The surface this nanobody covers on its target, a bacterial UspA domain-containing protein, takes in one face of a helix, a neighbouring proline-rich loop and a short stretch of strand.

Target sequence: MRILVGVDGSDPAQRAARHAFALASRLADSVTLVHVLPPPPVLSEPAVVPNMAELERHVYESGKAILDKLAGEGRAKGVQVETQILSGPAAEVLAEAARADDVEMVTVGSRGRTLVGSILLGGTSHRLVHICKKPVLIVH

Starting nanobody: EVKLVESGGGLVQPGGSLRLSCAASGSSSVFFSMGWYRQTPGKQRDLVADIRIFGSTKYGDSVKGRFTISRDNTKNTVYLQMNSLKPEDTAVYYCYGSNLGETPYWGQGTQVTVSS

Modelled complex:
């Protein structure tokens, strides 16, 4: 069995990954860290994004760096960790990945809190709760 | 193990069209770049087309304006639409997928023959 973790480099996502490592250690599960890149821009106006090649490299390298750092942390704790870079709308991509029979749950960070003390879910975590068919753990 | 599976090659008349597909199986991550090279006997492989994760493209000079590369990142699949085919386009077409800092993966090749 494995736990999926959606990571984007934010503090809540890092806390979500670390929580998933602790759970996986106790359950003898593995962890798959997933970073979802945005879908490609619409190409009808390519002049809008000058130097697309540099943007593509930066975004890809940034995502790989996020995954490598957190994977190193999990492995240092004795957890089996795999990493994935995927592309598309983040909640839909994570929900689809969670359909695999060996996925026990999906863990994501929240994006913030409301001004009145209630927890406001970020766009990805909010949508994931509505569409994912596996247990979803949201970590603050 | 990553495996690239090509399809769509064959025999076509000059001026005709073909569409090549290449799907990555066994891969858990999307490739940074995907594309096609081609090779004729006695010559080195030449770039046909390359497409990156956000759709940046590069074409070989001899196919520019006639070929269009595209990709579907959710399927980790690359396509090559080949229009206005000429006898000079006859070659083995090799799909590839590449991640930054890693050796590219290559397909086994598919024959395209343009002849009357």
């Amino acid at each position: 069995m494995r736990i999926l973790v959606g990571v984007d480099g934010s503090d809540p996502a890092q806390r979500a990954a670390r929580h998933a490592f602790a759970l996986a250690s106790r359950l003898a599960d593995s962890v798959t860290l997933v970073h979802v890149l945005p879908p490609p821009p619409v190409l009808s106006e390519p002049a809008v994004v000058p130097n697309m090649a540099e943007l593509e490299r930066h975004v890809y390298e940034s995502g790989k760096a996020i995954l490598d750092k957190l994977a190193g942390e999990g492995r240092a704790k004795g957890v089996q960790v795999e990493t994935q870079i995927l592309s598309g709308p983040a909640a839909e991509v994570l929900a689809e990945a969670a359909r695999a029979d060996d996925v026990e749950m999906v863990t994501v960070g929240s994006r913030g809190r409301t001004l009145v003390g209630s927890i406001l879910l970020g766009g990805t975590s909010h949508r994931l709760v509505h569409i994912c068919k596996k247990p979803v753990l949201i970590v603050h | 193990e990553v495996k690239l599976v090509e399809s769509g090659g064959g025999l076509v008349q000059p001026g005709g069209s073909l569409r090549l597909s290449c799907a990555a199986s066994g891969s858990s991550s999307v490739f940074f770049s995907m594309g096609w090279y081609r090779q004729t006997p006695g010559k080195q492989r030449d770039l046909v087309a390359d497409i990156r994760i956000f759709g940046s493209t590069k074409y070989g000079d001899s196919v520019k304006g006639r070929f269009t590369i595209s990709r579907d990142n959710t399927k980790n699949t690359v396509y090559l639409q080949m229009n206005s085919l000429k006898p000079e386009d006859t070659a083995v077409y090799y799909c590839y997928g590449s991640n930054l800092g890693e050796t590219p993966y290559w397909g086994q090749g598919t024959q395209v023959t343009v002849s009357s």

Numbering runs sequentially along each chain and follows no antibody scheme. Every structure here, and every verdict on whether a mutation strengthens, weakens or maintains binding, comes from computation rather than measurement. Each step mutates the parent, meaning the best design so far.

The first step, R52H with I53R in CDR2, is predicted to bind far worse. In the parent, R52 lies against target E56 on the helix, while I53 touches target L37 and E56. The variant cannot be placed reliably, so its contacts are unknown. Putting a charge beside a leucine may be costly, but the two mutations can't be separated.

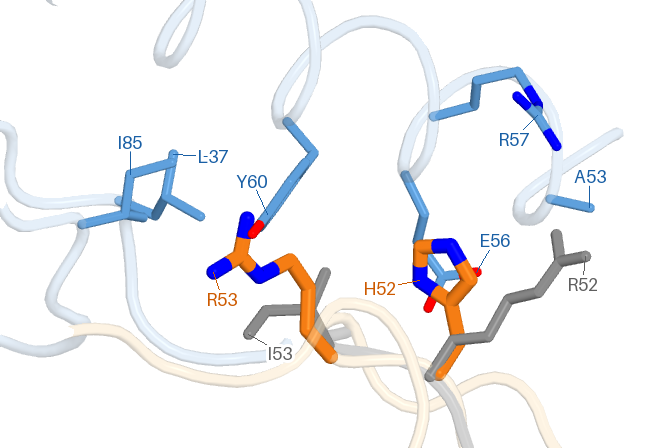
R52H and I53R overlaid on the parent's pose near target L37 and E56, with old side chains gray, new ones orange and target residues blue. Each close-up shows one of several predicted models, with close polar atoms joined by dashes; the text goes by what most predictions agree on, which may be fewer bonds.

F54V, made alone, gives a large predicted loss. The F54 ring sits between the target's loop and helix, touching P40, P41, M52, L55, E56 and V59, and its backbone hydrogen-bonds to target E56. No convincing complex emerges with valine. It is still hydrophobic, but probably too short to span that space.

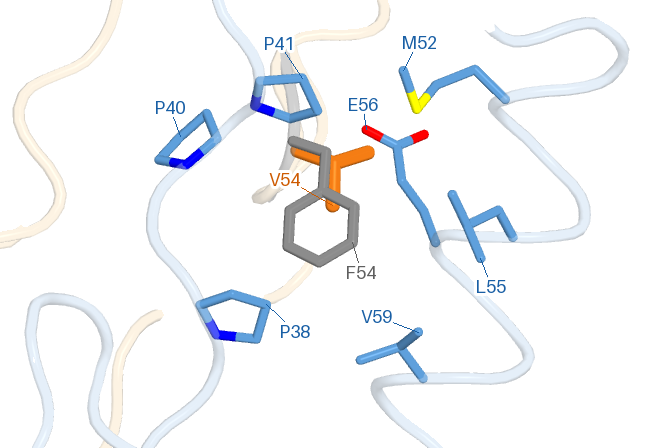
F54V overlaid on the parent's pose among target P40, P41, M52, L55, E56 and V59.

Pairing F54I with S56G is predicted to be very harmful. The parent's S56 hydrogen-bonds to target E56 through both backbone and side chain. Glycine has no hydroxyl to offer, and isoleucine lacks the broad face of phenylalanine. Either could explain why the variant has no dependable binding position.

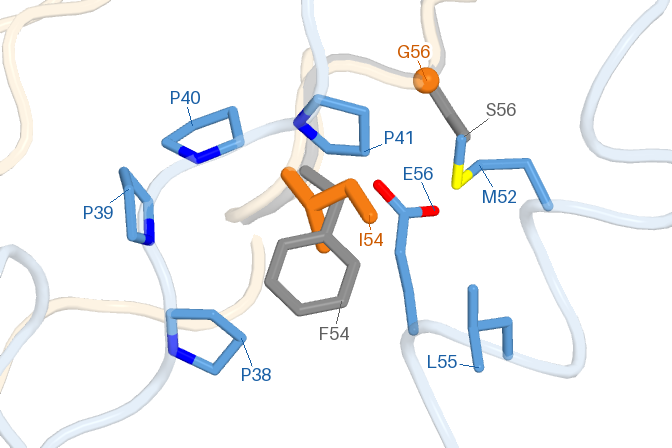
F54I and S56G superimposed on the parent's pose beside target P40, M52 and E56.

S29M together with R52L is predicted to diminish binding sharply. In CDR1, S29 rests against target I85 and hydrogen-bonds to its backbone. The variant's placement is uncertain, but methionine cannot reproduce a serine hydroxyl's bond. Leucine meanwhile removes a positive charge near target E56, and this step alone cannot divide the blame.

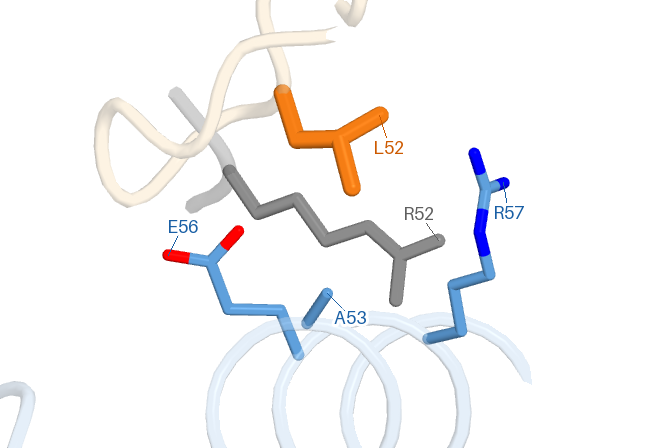
R52L with target A53, E56 and R57.

The next step combines V30A and F32Y, for a large predicted loss. V30 makes a backbone-to-backbone hydrogen bond with target I85 and nestles against target I85 and L86, while F32 covers target E56, R57 and Y60. Alanine may give up packing on the strand, and tyrosine's hydroxyl may fit poorly against the helix, though there is no trustworthy pose to check.

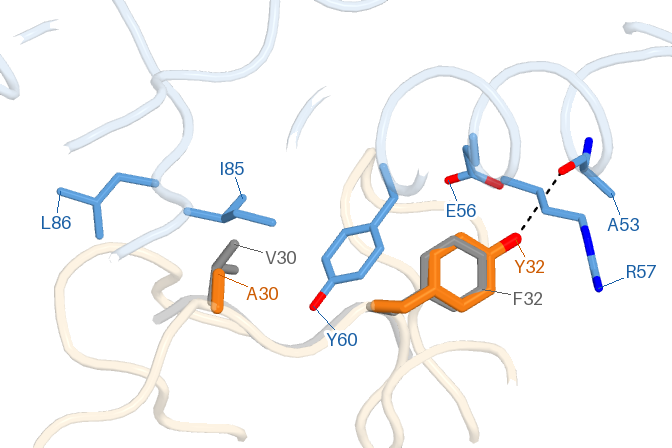
V30A and F32Y with target E56, R57, Y60, I85 and L86.

With F54D and L100G, the nanobody is predicted to bind much worse. L100, in CDR3, normally lies across target R57, Y60 and E61. Glycine deletes that side chain, and aspartate brings a negative charge to a largely nonpolar site beside target E56. Losing both hydrophobic groups plausibly accounts for the lack of a settled complex.

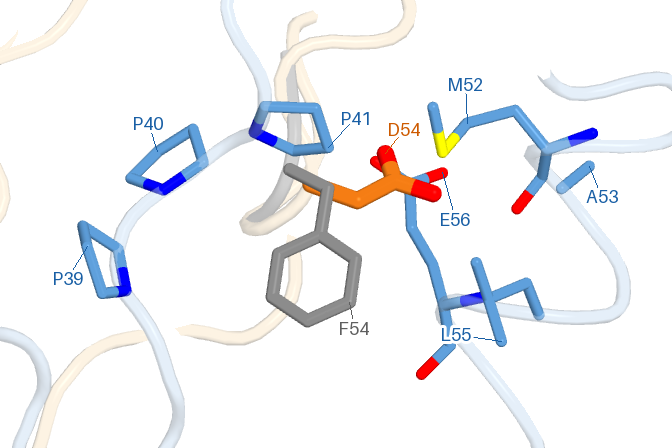
F54D overlaid on the parent's pose near target P40, M52, L55 and E56.

S29V plus L100W is predicted to be strongly harmful. Valine removes the hydroxyl facing the backbone of target I85, and tryptophan needs much more room than leucine on the helix. No reliable contacts are available for the variant, so both explanations are tentative.

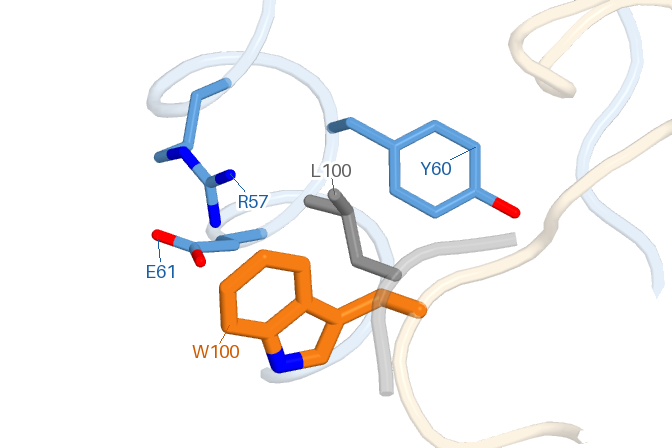
L100W superimposed on the parent's pose against target R57, Y60 and E61.

F54P with L100K brings a steep predicted loss. Proline removes the ring and constrains a backbone that bonds to target E56, while lysine puts a charge where leucine met target R57, Y60 and E61. Either might disrupt the interface, and the modelled arrangement is too doubtful to say which.

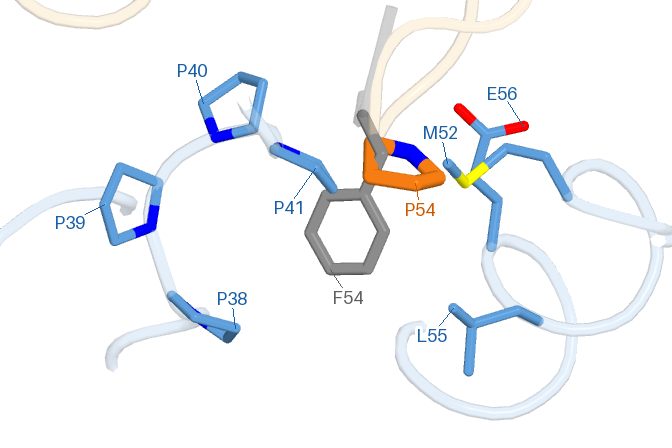
F54P overlaid on the parent's pose beside target P38, P39, P40, P41 and E56.

R52L with S56T is predicted to boost binding, and both mutations pass into the new parent. L52 keeps the contact with target E56 and also reaches target A53. T56 retains both kinds of hydrogen bond to target E56, and the backbone of binder I53 gains one to that same glutamate.

Leucine plausibly suits the small nonpolar alanine, while threonine adds a methyl without giving up the hydroxyl. Neither can take sole credit. Still, arginine is evidently dispensable here, which makes S29M the likelier culprit in the earlier pairing with R52L.

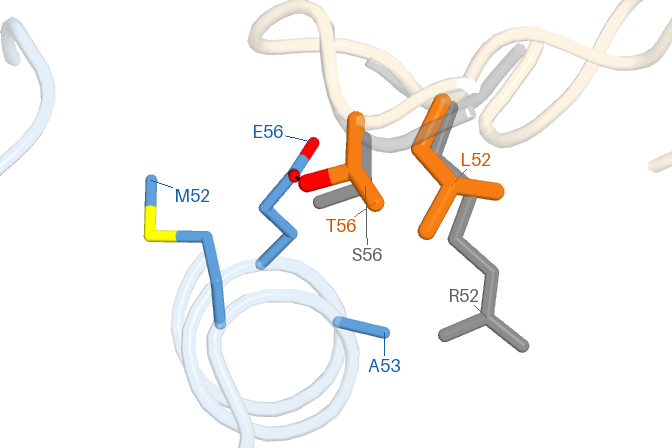
R52L and S56T with target M52, A53 and E56.

I53L on its own is predicted to be helpful and is carried forward. Leucine preserves the contact with target L37 and the backbone bond to target E56, then adds packing against target E56 and Y60. Next door, F54 picks up a contact with target M52. Since leucine and isoleucine are isomers, the benefit probably comes from shape.

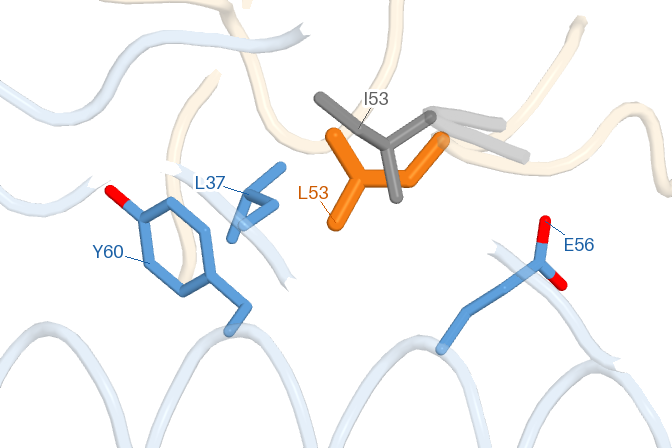
I53L among target L37, E56 and Y60.

Combining L53V with N99F yields a predicted gain, so this variant becomes the parent. V53 still touches target L37 and bonds to target E56 through its backbone, but gives up leucine's extra packing. In CDR3, N99 had hydrogen-bonded to and leaned on target Y60, which F99 only grazes.

These local losses don't explain the result. Elsewhere, V30 gains a backbone hydrogen bond to target Y60, F54 trades target M52 for target L37, and G55 loses its backbone bond to target E56. The nanobody may be settling into a better overall fit, through either mutation or both.

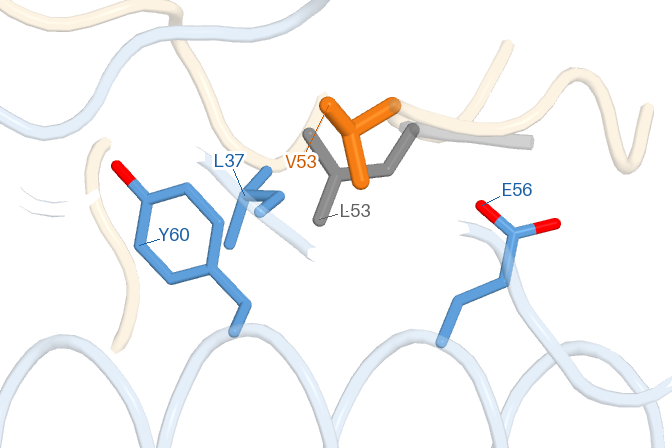
L53V among target L37, E56 and Y60.

F31Y with F32Q is predicted to bind worse. Binder position 31 only brushes target Y60 with either ring. Q32 still meets target R57 and Y60 but loses the contact F32 had with target E56. That points toward the missing ring at 32, although the pair doesn't isolate it.

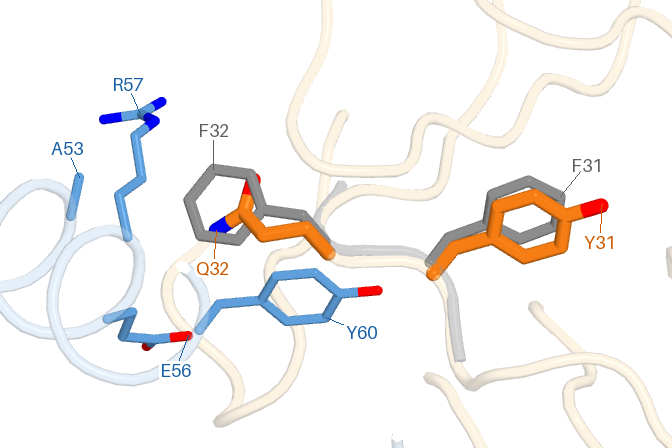
F31Y and F32Q near target E56, R57 and Y60.

F31P and F32N together are predicted to diminish binding. P31 remains at the fringe of target Y60. N32 keeps only target Y60 from the helix patch that F32 covered, and binder L100 loses touch with target R57. A small polar residue seems a poor substitute for the ring, and proline may also alter the loop.

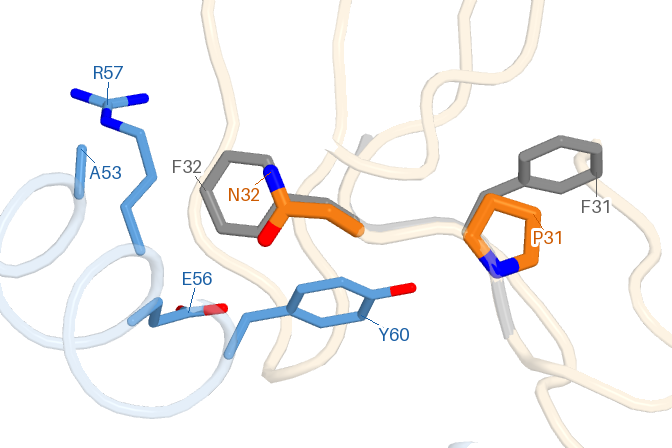
F31P and F32N near target E56, R57 and Y60.

For F54L with F99R, the outcome is a predicted loss. L54 holds on to target E56, backbone bond included, but no longer reaches target L37, P38, P40 or V59. Binder position 99 hardly meets target Y60 before or after, so the reduced packing at 54 is the more likely cause.

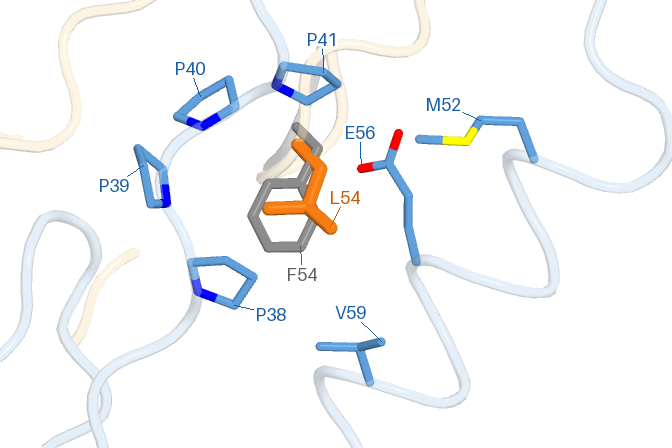
F54L with target P38, P40, E56 and V59.

S29L combined with L52H is predicted to be very harmful. Leucine at 29 cannot make serine's side-chain bond to the backbone of target I85, and histidine puts a polar ring where L52 met target A53 and E56. With no credible pose for the variant, either or both could be responsible.

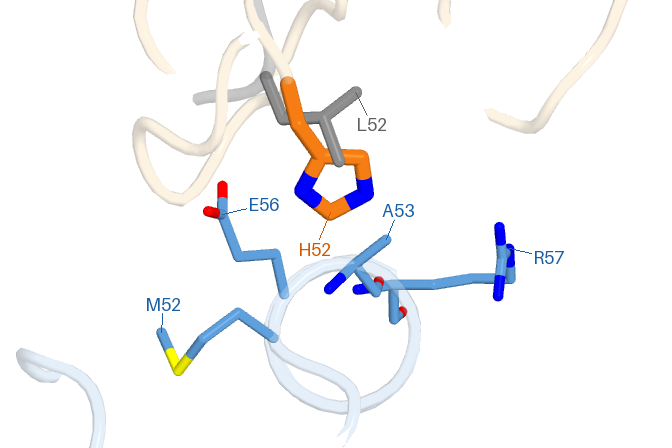
L52H overlaid on the parent's pose near target A53 and E56.

The best design overall carries R52L, I53V, S56T and N99F relative to the start. It is predicted to bind far better than the starting nanobody, and its interface is modelled with confidence.

Final nanobody: EVKLVESGGGLVQPGGSLRLSCAASGSSSVFFSMGWYRQTPGKQRDLVADILVFGTTKYGDSVKGRFTISRDNTKNTVYLQMNSLKPEDTAVYYCYGSFLGETPYWGQGTQVTVSS

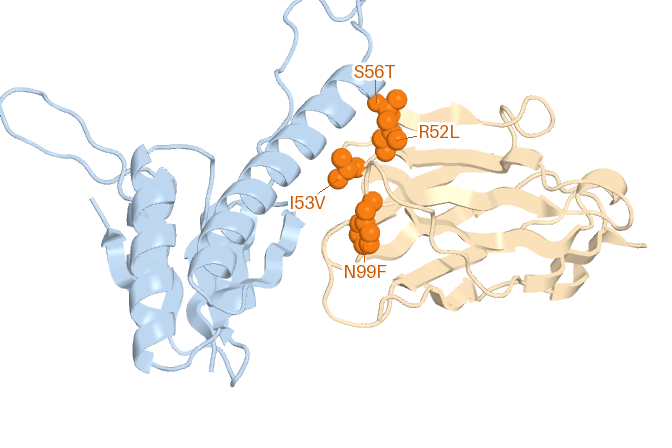
The final complex, with the target pale blue, the binder pale orange and the side chains that differ from the start as orange spheres.

For this target, the predictions favor hydrophobic packing arranged around hydrogen bonds to target E56 and I85. In CDR2, that means phenylalanine at 54 to bridge the target's loop and helix, aliphatic residues at 52 and 53, and a small hydroxyl-bearing residue at 56. Target E56 is held by that hydroxyl and the backbones of binder V53, F54 and T56, with no need for a positive charge at 52.

Along the helix, the favored design keeps F32 and L100 over target R57 and Y60. On the strand it keeps the small S29 and V30 against target I85, supported by binder S27 bonding to target Q84 and framework N73 touching target S87. Binder positions 31 and 99 make little direct contact.

The predictions argue most directly against shrinking F54. They also discourage polar replacements for F32, hydrophobic replacements for S29, histidine at 52, arginine at 53 and swapping out V30 or L100, though those warnings all rest on paired mutations.